Client: A phenylalanine on a strand of my target, the molybdopterin synthase sulfur carrier subunit from Phycisphaerae, marks the site for my nanobody. Both chains are numbered sequentially.

Target: MKVDVLLFAQLADAVGARSLSVDMADGATVDDVMTRLAETHEPIRVMRETIAVALDERYVGEGTRVRDGCTLALIPPVSGG

Starting nanobody: QVQLVESGGGLVQPGGSLRLSCAASGFPHPPVYMNWYRQVPGQGLEWVTSIEIGGTPYYADSVKGRFTVSRDNPKSTVSLQMNSLKPEDTGVYYCMAIDMYYEVRFHWGQGTQVTVSS

Computed backbone of the complex, before any changes:
Amino acid sequence: MKVDVLLFAQLADAVGARSLSVDMADGATVDDVMTRLAETHEPIRVMRETIAVALDERYVGEGTRVRDGCTLALIPPVSGG
Amino acid sequence: QVQLVESGGGLVQPGGSLRLSCAASGFPHPPVYMNWYRQVPGQGLEWVTSIEIGGTPYYADSVKGRFTVSRDNPKSTVSLQMNSLKPEDTGVYYCMAIDMYYEVRFHWGQGTQVTVSS
Repeated sequence: MKVDVLLFAQLADAVGARSLSVDMADGATVDDVMTRLAETHEPIRVMRETIAVALDERYVGEGTRVRDGCTLALIPPVSGG
Repeated sequence: QVQLVESGGGLVQPGGSLRLSCAASGFPHPPVYMNWYRQVPGQGLEWVTSIEIGGTPYYADSVKGRFTVSRDNPKSTVSLQMNSLKPEDTGVYYCMAIDMYYEVRFHWGQGTQVTVSS
């Protein structure tokens, strides 16, 4: 299944993209997606503990299952704080 | 209830300027991020700019040097000054707020039309 990923602010700048797409196995969770992204994108790995995650524009738990065509938003902490 | 209302769109000639405004109401605290997106005919939504609660701005490469985003937290408004407008800037401009007070939530306005044409 396909998961669309949106990146914001300094995280998007560090990755060099505002969006990504990843293929995930059926039954994958938000945590599985974040693990996959951290393995392939060092800025996500480095900031993982501080990134807020929203699935389809809402907060979800790490065990929430993703769906085909969903959007996962990665929102870093504000830079000035 | 949370609401975002955009204004300031219109028809302008290439090289002209417009100032968009987004009035935010019903938020218990200023949103952590305020964003502008645009819908170009025949394309998906395109990110244009973001501004953090503390005022740090981010711009798409296509608008850097021409657009300036600002926010006034006491007045609950965000503004987008668009200078040196080009035909490719034509689209419906949406204000989007990322609210993180209780949990992460996105809120969208209804959009305002910007048309850059001779």

Consultant: Every structure and effect here comes from a computed model: likely, but unverified.

Client: Is the Phe106 to Tyr mutant predicted to be the better binder?

Consultant: No, predicted worse. In CDR3, Phe106 lies against the target's Phe8, Glu57, Ala73 and Ile75. Tyrosine yields no reliable pose, perhaps because its hydroxyl suits this mostly nonpolar patch poorly.

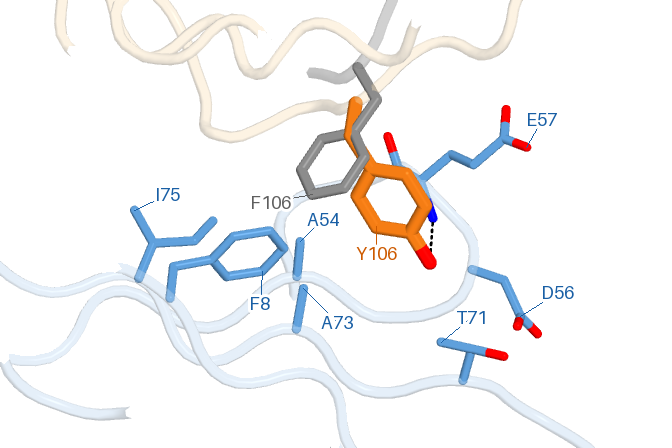
Phe106 to Tyr near target Phe8, Glu57 and Ile75, with the old side chain gray, the new orange and target residues blue. The close-ups each come from a single predicted structure, whose polar contacts are dashed; the description keeps to bonds found in a majority of the models.

Client: Do Pro28 to Thr, Glu52 to Asp, Ile98 to Leu and Glu103 to Gly leave binding unchanged?

Consultant: No, predicted binding drops sharply, and the pose becomes uncertain. Pro28 has no steady contact, but the others touch the target: Glu52 at Val78 and Ser79, Ile98 at Phe8 and Ile75, Glu103 at Tyr59. No single mutation can be blamed.

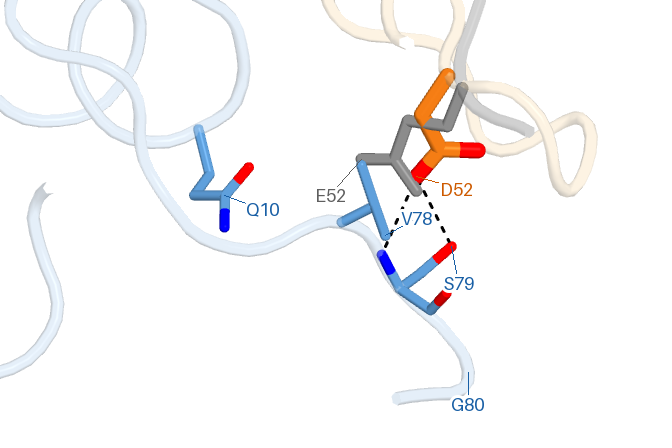
Glu52 to Asp near target Val78 and Ser79.

Client: True or false: Arg105 to His would boost affinity.

Consultant: False; predicted affinity stays level. Histidine removes a positive charge near the target's Arg58 but only grazes its Glu57, so that repulsion seems to cost little. Arg105 stays.

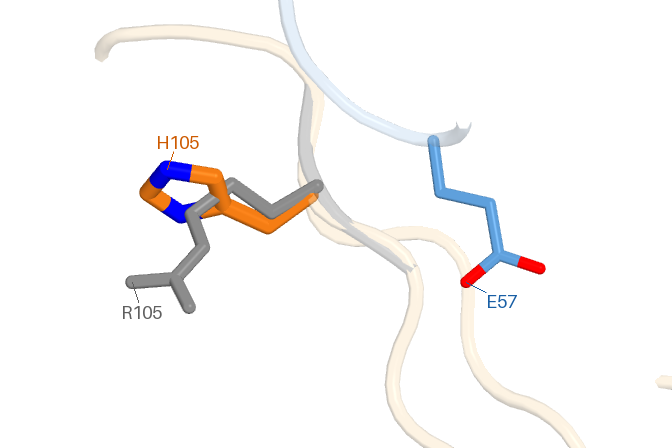
Arg105 to His beside target Glu57.

Client: Does Val104 to Tyr impair binding?

Consultant: No, it improves predicted binding, giving the best design so far. This CDR3 residue keeps its backbone hydrogen bond to the target's Tyr59 and trades contact with target Ala54 for packing on Tyr59. The binder's Ile98 and Met100 also reach that ring, suggesting a helpful hydrophobic cluster.

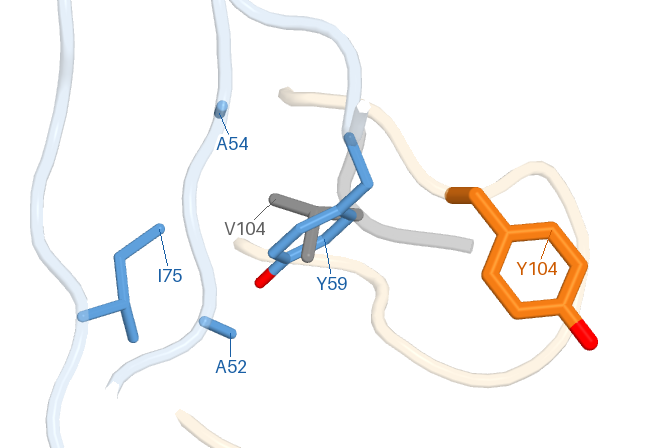
Val104 to Tyr near target Ala54 and Tyr59.

Client: Keeping Tyr104, what's the verdict on Tyr33 to Arg?

Consultant: Very unfavourable in the model, with no dependable pose. In CDR1, Tyr33 covers the target's Ala9, Ile75 and Val78 and hydrogen-bonds to its Pro76 backbone. A flexible, charged chain probably cannot replace that ring.

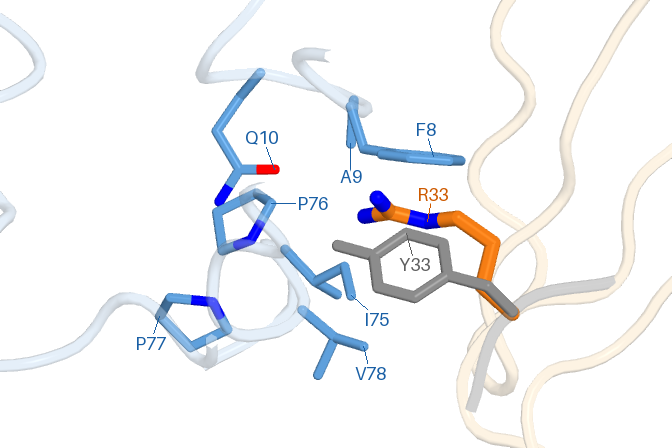
Tyr33 to Arg, overlaid on the earlier pose, near target Ala9, Ile75 and Val78.

Client: Does Tyr58 to Val strengthen or weaken the complex?

Consultant: It is predicted to weaken it greatly, leaving the pose unresolved. In CDR2, Tyr58 rests on the target's Ala9 and hydrogen-bonds to its Gln10. Valine is presumably too short to reach.

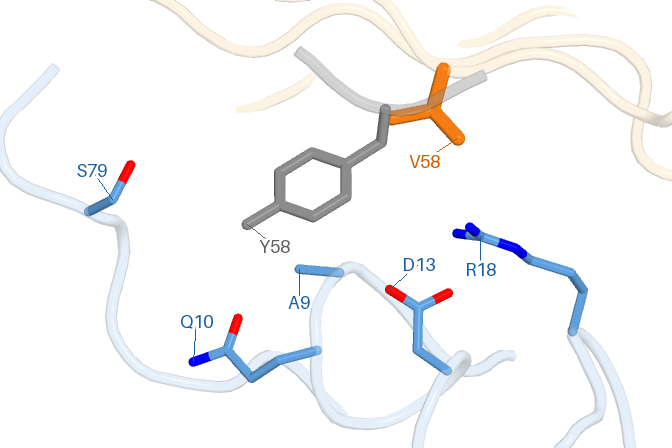
Tyr58 to Val near target Ala9 and Gln10.

Client: Is the Phe106 to Val mutant the better binder?

Consultant: No, predicted far worse, without a credible pose. Phenylalanine spans the target's Phe8, Ala54, Glu57, Ala73 and Ile75. Since tyrosine also loses, the patch seems to need both bulk and a nonpolar tip.

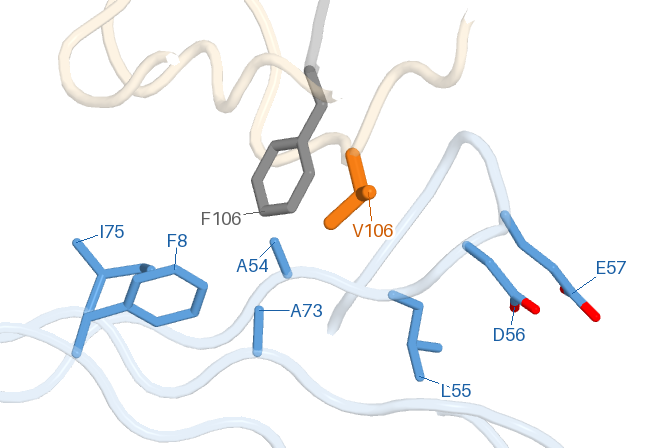
Phe106 to Val near target Phe8, Ala54 and Ile75.

Client: Does Arg105 to Tyr leave binding unchanged?

Consultant: No, predicted binding goes down. Arginine lies against the target's Arg58. Tyrosine instead packs on target Tyr59 and bonds backbone to backbone with target Glu57. The binder's Ile98 and Tyr104 lose their hold on Tyr59, which likely outweighs those gains.

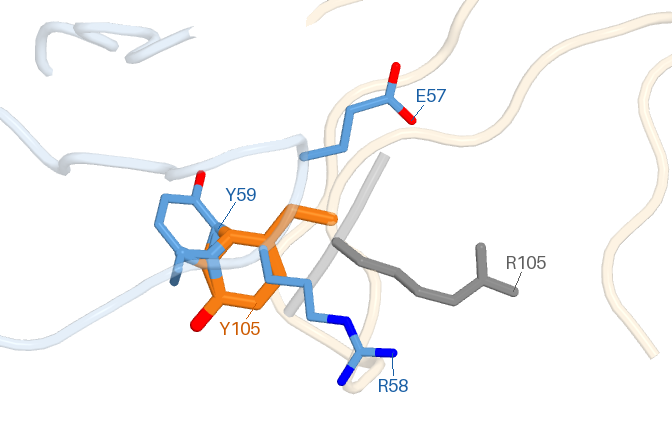
Arg105 to Tyr near target Glu57, Arg58 and Tyr59.

Client: True or false: Tyr58 to Trp would boost affinity.

Consultant: False; predicted affinity falls. Tryptophan keeps the target's Ala9 but hydrogen-bonds to its Asp13 instead of Gln10, while the binder's Glu52 stops packing on target Ser79. The larger ring may nudge CDR2 out of place.

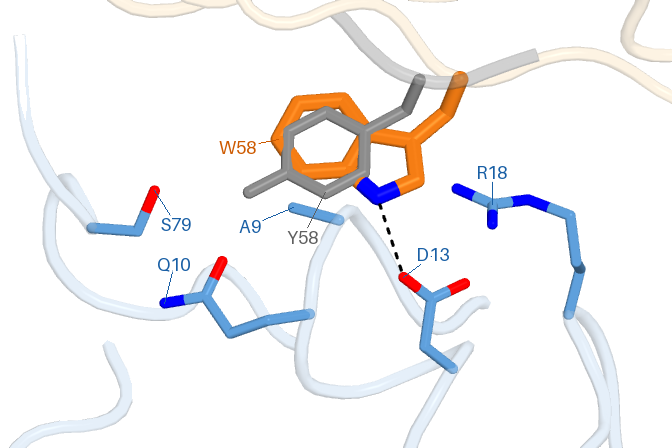
Tyr58 to Trp near target Ala9, Gln10 and Asp13.

Client: Do Glu52 to Ile, Ile53 to Phe, Met100 to Ser and Tyr104 to Val impair binding?

Consultant: Yes, predicted binding is badly impaired, with no trustworthy pose. Isoleucine lacks Glu52's polar group for the target's Ser79, and both Met100 and Tyr104 shrink beside target Tyr59. Their shares cannot be separated.

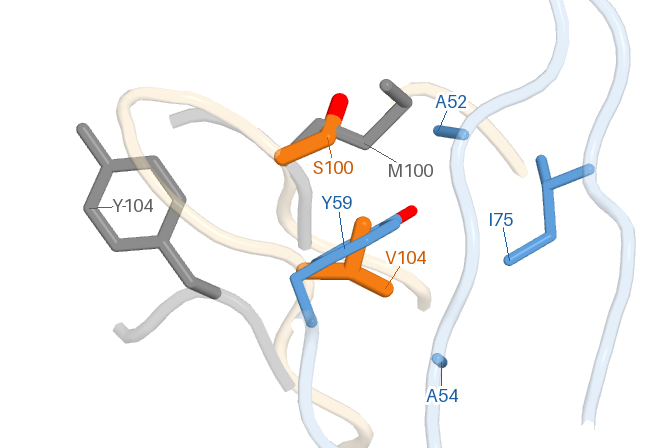
Tyr104 to Val and Met100 to Ser, overlaid on the earlier pose, near target Tyr59.

Client: What's the verdict on Tyr33 to Ile, Glu52 to Phe, Tyr58 to Val and Ile98 to Trp?

Consultant: Very unfavourable, with much weaker predicted binding and no settled pose. Side-chain hydrogen bonds to the target's Pro76, Ser79 and Gln10 become impossible, and tryptophan may crowd its Phe8. Val58 is already costly alone.

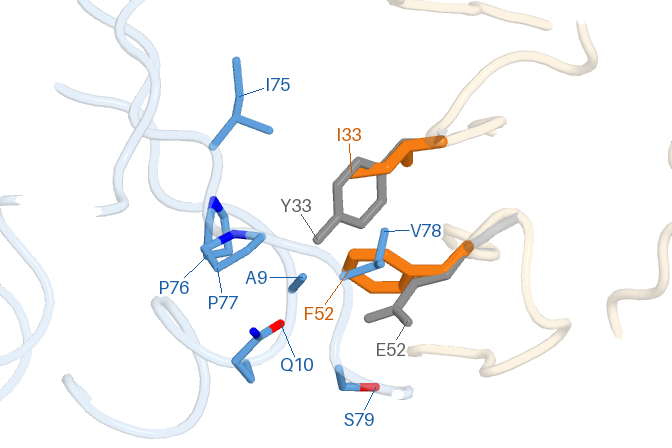
Tyr33 to Ile and Glu52 to Phe, overlaid on the earlier pose, near target Pro76, Val78 and Ser79.

Client: Does Ile98 to Met strengthen or weaken the complex?

Consultant: It strengthens it greatly in the model, making this the best design so far. Isoleucine touches the target's Phe8 and Tyr59; methionine touches Phe8 and Ile75. The binder's Phe106 exchanges target Phe8 for Tyr59. An unbranched chain probably fits better here, even though the binder's Tyr58 loses its bond to target Gln10.

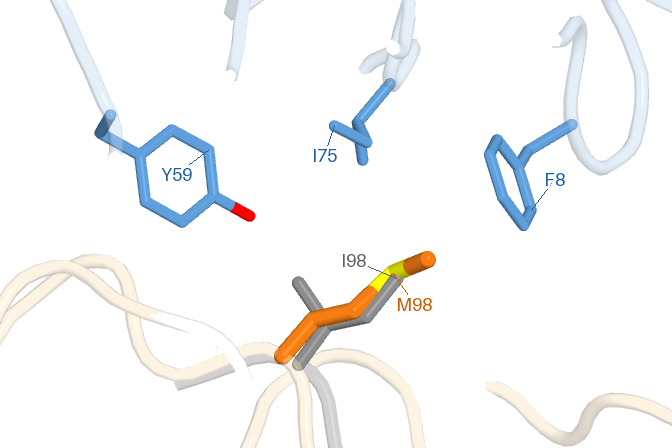
Ile98 to Met among target Phe8, Tyr59 and Ile75.

Client: With Met98 kept, do Glu52 to Gln, Tyr58 to Leu, Tyr104 to Trp and Arg105 to Tyr make a better binder?

Consultant: No, predicted far worse, with no clear pose. They alter contacts with the target's Ser79, Ala9, Tyr59 and Arg58 at once. Tyr105 loses alone earlier, but the others may contribute.

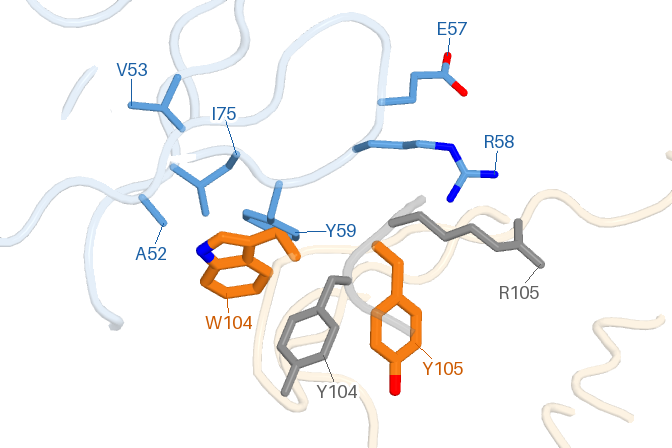
Tyr104 to Trp and Arg105 to Tyr, overlaid on the earlier pose, near target Arg58 and Tyr59.

Client: Do Tyr33 to Gln, Glu52 to Thr, Met100 to Lys and Arg105 to Lys leave binding unchanged?

Consultant: No, predicted binding plunges, and the placement is unreliable. The ring over the target's Ile75 and Val78 disappears, threonine may fall short of its Ser79, and Lys100 brings charge toward its Ala52 and Tyr59. Any could matter.

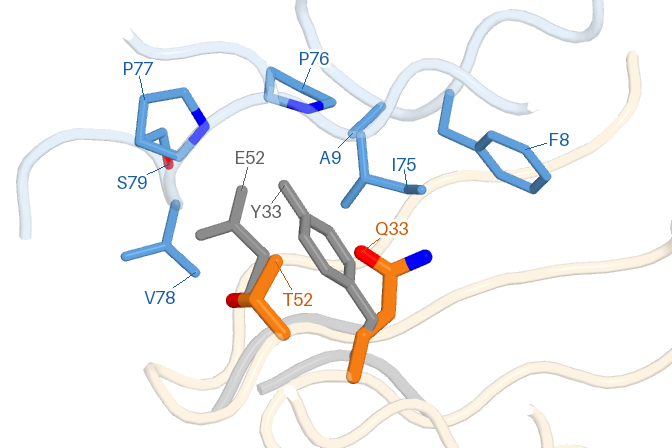
Tyr33 to Gln and Glu52 to Thr, overlaid on the earlier pose, near target Ile75, Val78 and Ser79.

Client: True or false: Glu52 to Asp alone would boost affinity.

Consultant: False; predicted affinity goes down. Aspartate still touches the target's Val78 but loses glutamate's hydrogen bonds to its Ser79, plausibly because it is one carbon shorter.

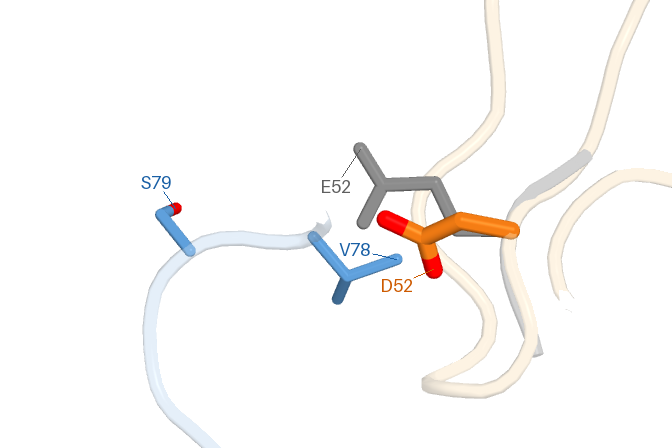
Glu52 to Asp beside target Val78 and Ser79.

Client: Do Val32 to Glu, Glu52 to Asp, Ile53 to Phe and Arg105 to Lys impair binding?

Consultant: No, they improve predicted binding, and all four join the best design so far. Glu32 packs on the target's Val78, which valine only brushes, and Asp52 now reaches its Ser79 backbone. Phe53 hardly touches the target, and Lys105 stays against target Arg58. The binder's Tyr33, Thr56 and Tyr58 gain hydrogen bonds to target Pro77, Ser79 and Gln10, respectively. Asp52 evidently depends on its company, but no one mutation earns the credit.

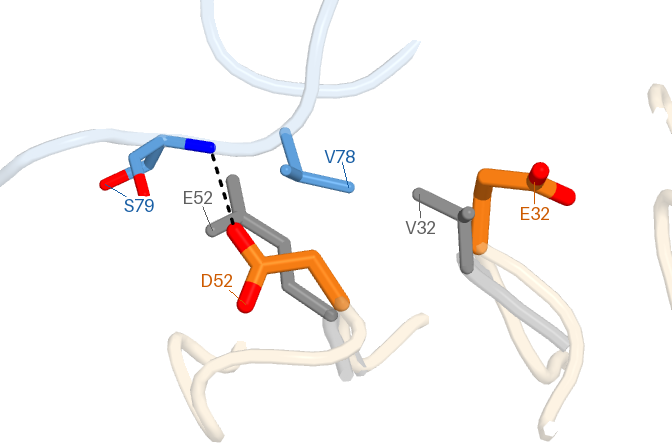
Glu52 to Asp and Val32 to Glu near target Val78 and Ser79.

Client: On that design, what's the verdict on Met98 to Leu?

Consultant: Very unfavourable, with much weaker predicted binding and no convincing pose. Leucine is similarly hydrophobic, but its forked end may not fit against the target's Phe8 and Ile75 as methionine does.

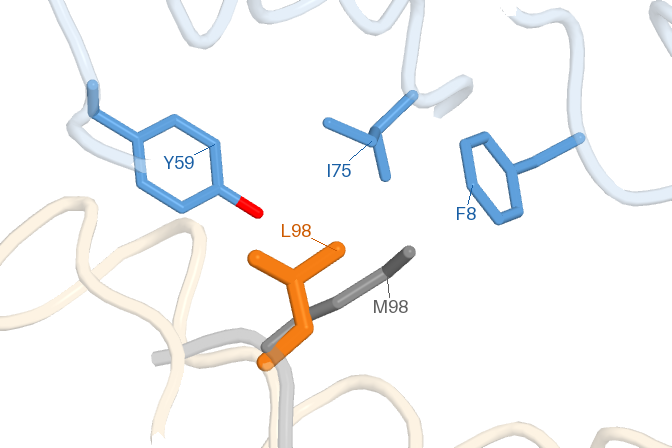
Met98 to Leu, overlaid on the earlier pose, near target Phe8 and Ile75.

Client: Which design comes out best overall?

Consultant: The one carrying Glu32, Asp52, Phe53, Met98, Tyr104 and Lys105. It is predicted to bind far better than the start, with a confidently modelled interface.

Final nanobody: QVQLVESGGGLVQPGGSLRLSCAASGFPHPPEYMNWYRQVPGQGLEWVTSIDFGGTPYYADSVKGRFTVSRDNPKSTVSLQMNSLKPEDTGVYYCMAMDMYYEYKFHWGQGTQVTVSS

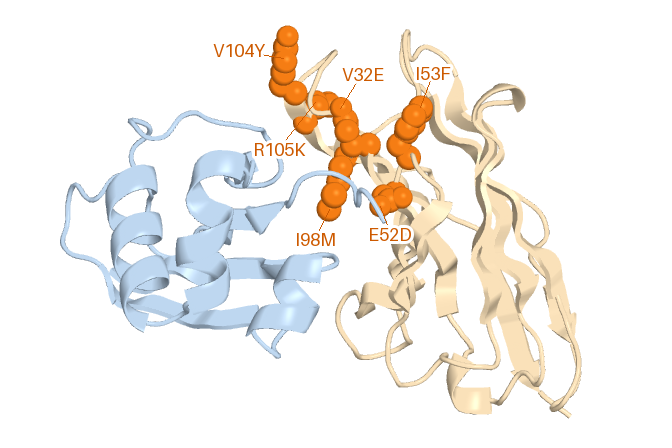
The final complex, target pale blue and binder pale orange, with side chains that differ from the start as orange spheres.

Client: So what does this target want?

Consultant: The predictions favor well-fitted nonpolar side chains on its strands: flexible Met98 against target Phe8 and Ile75, with Phe106 alongside. They favor Tyr104 by target Tyr59, with backbone bonds from binder positions 104 and 106 to target Tyr59 and Glu57. The binder's Tyr33 and Tyr58 supply rings and hydrogen bonds around target Ala9, while an acid at binder position 52 should reach target Ser79.

On the binder, they argue against leucine at 98, tyrosine or valine at 106, arginine at 33, valine or tryptophan at 58, tyrosine at 105, and shortening Glu52 on its own.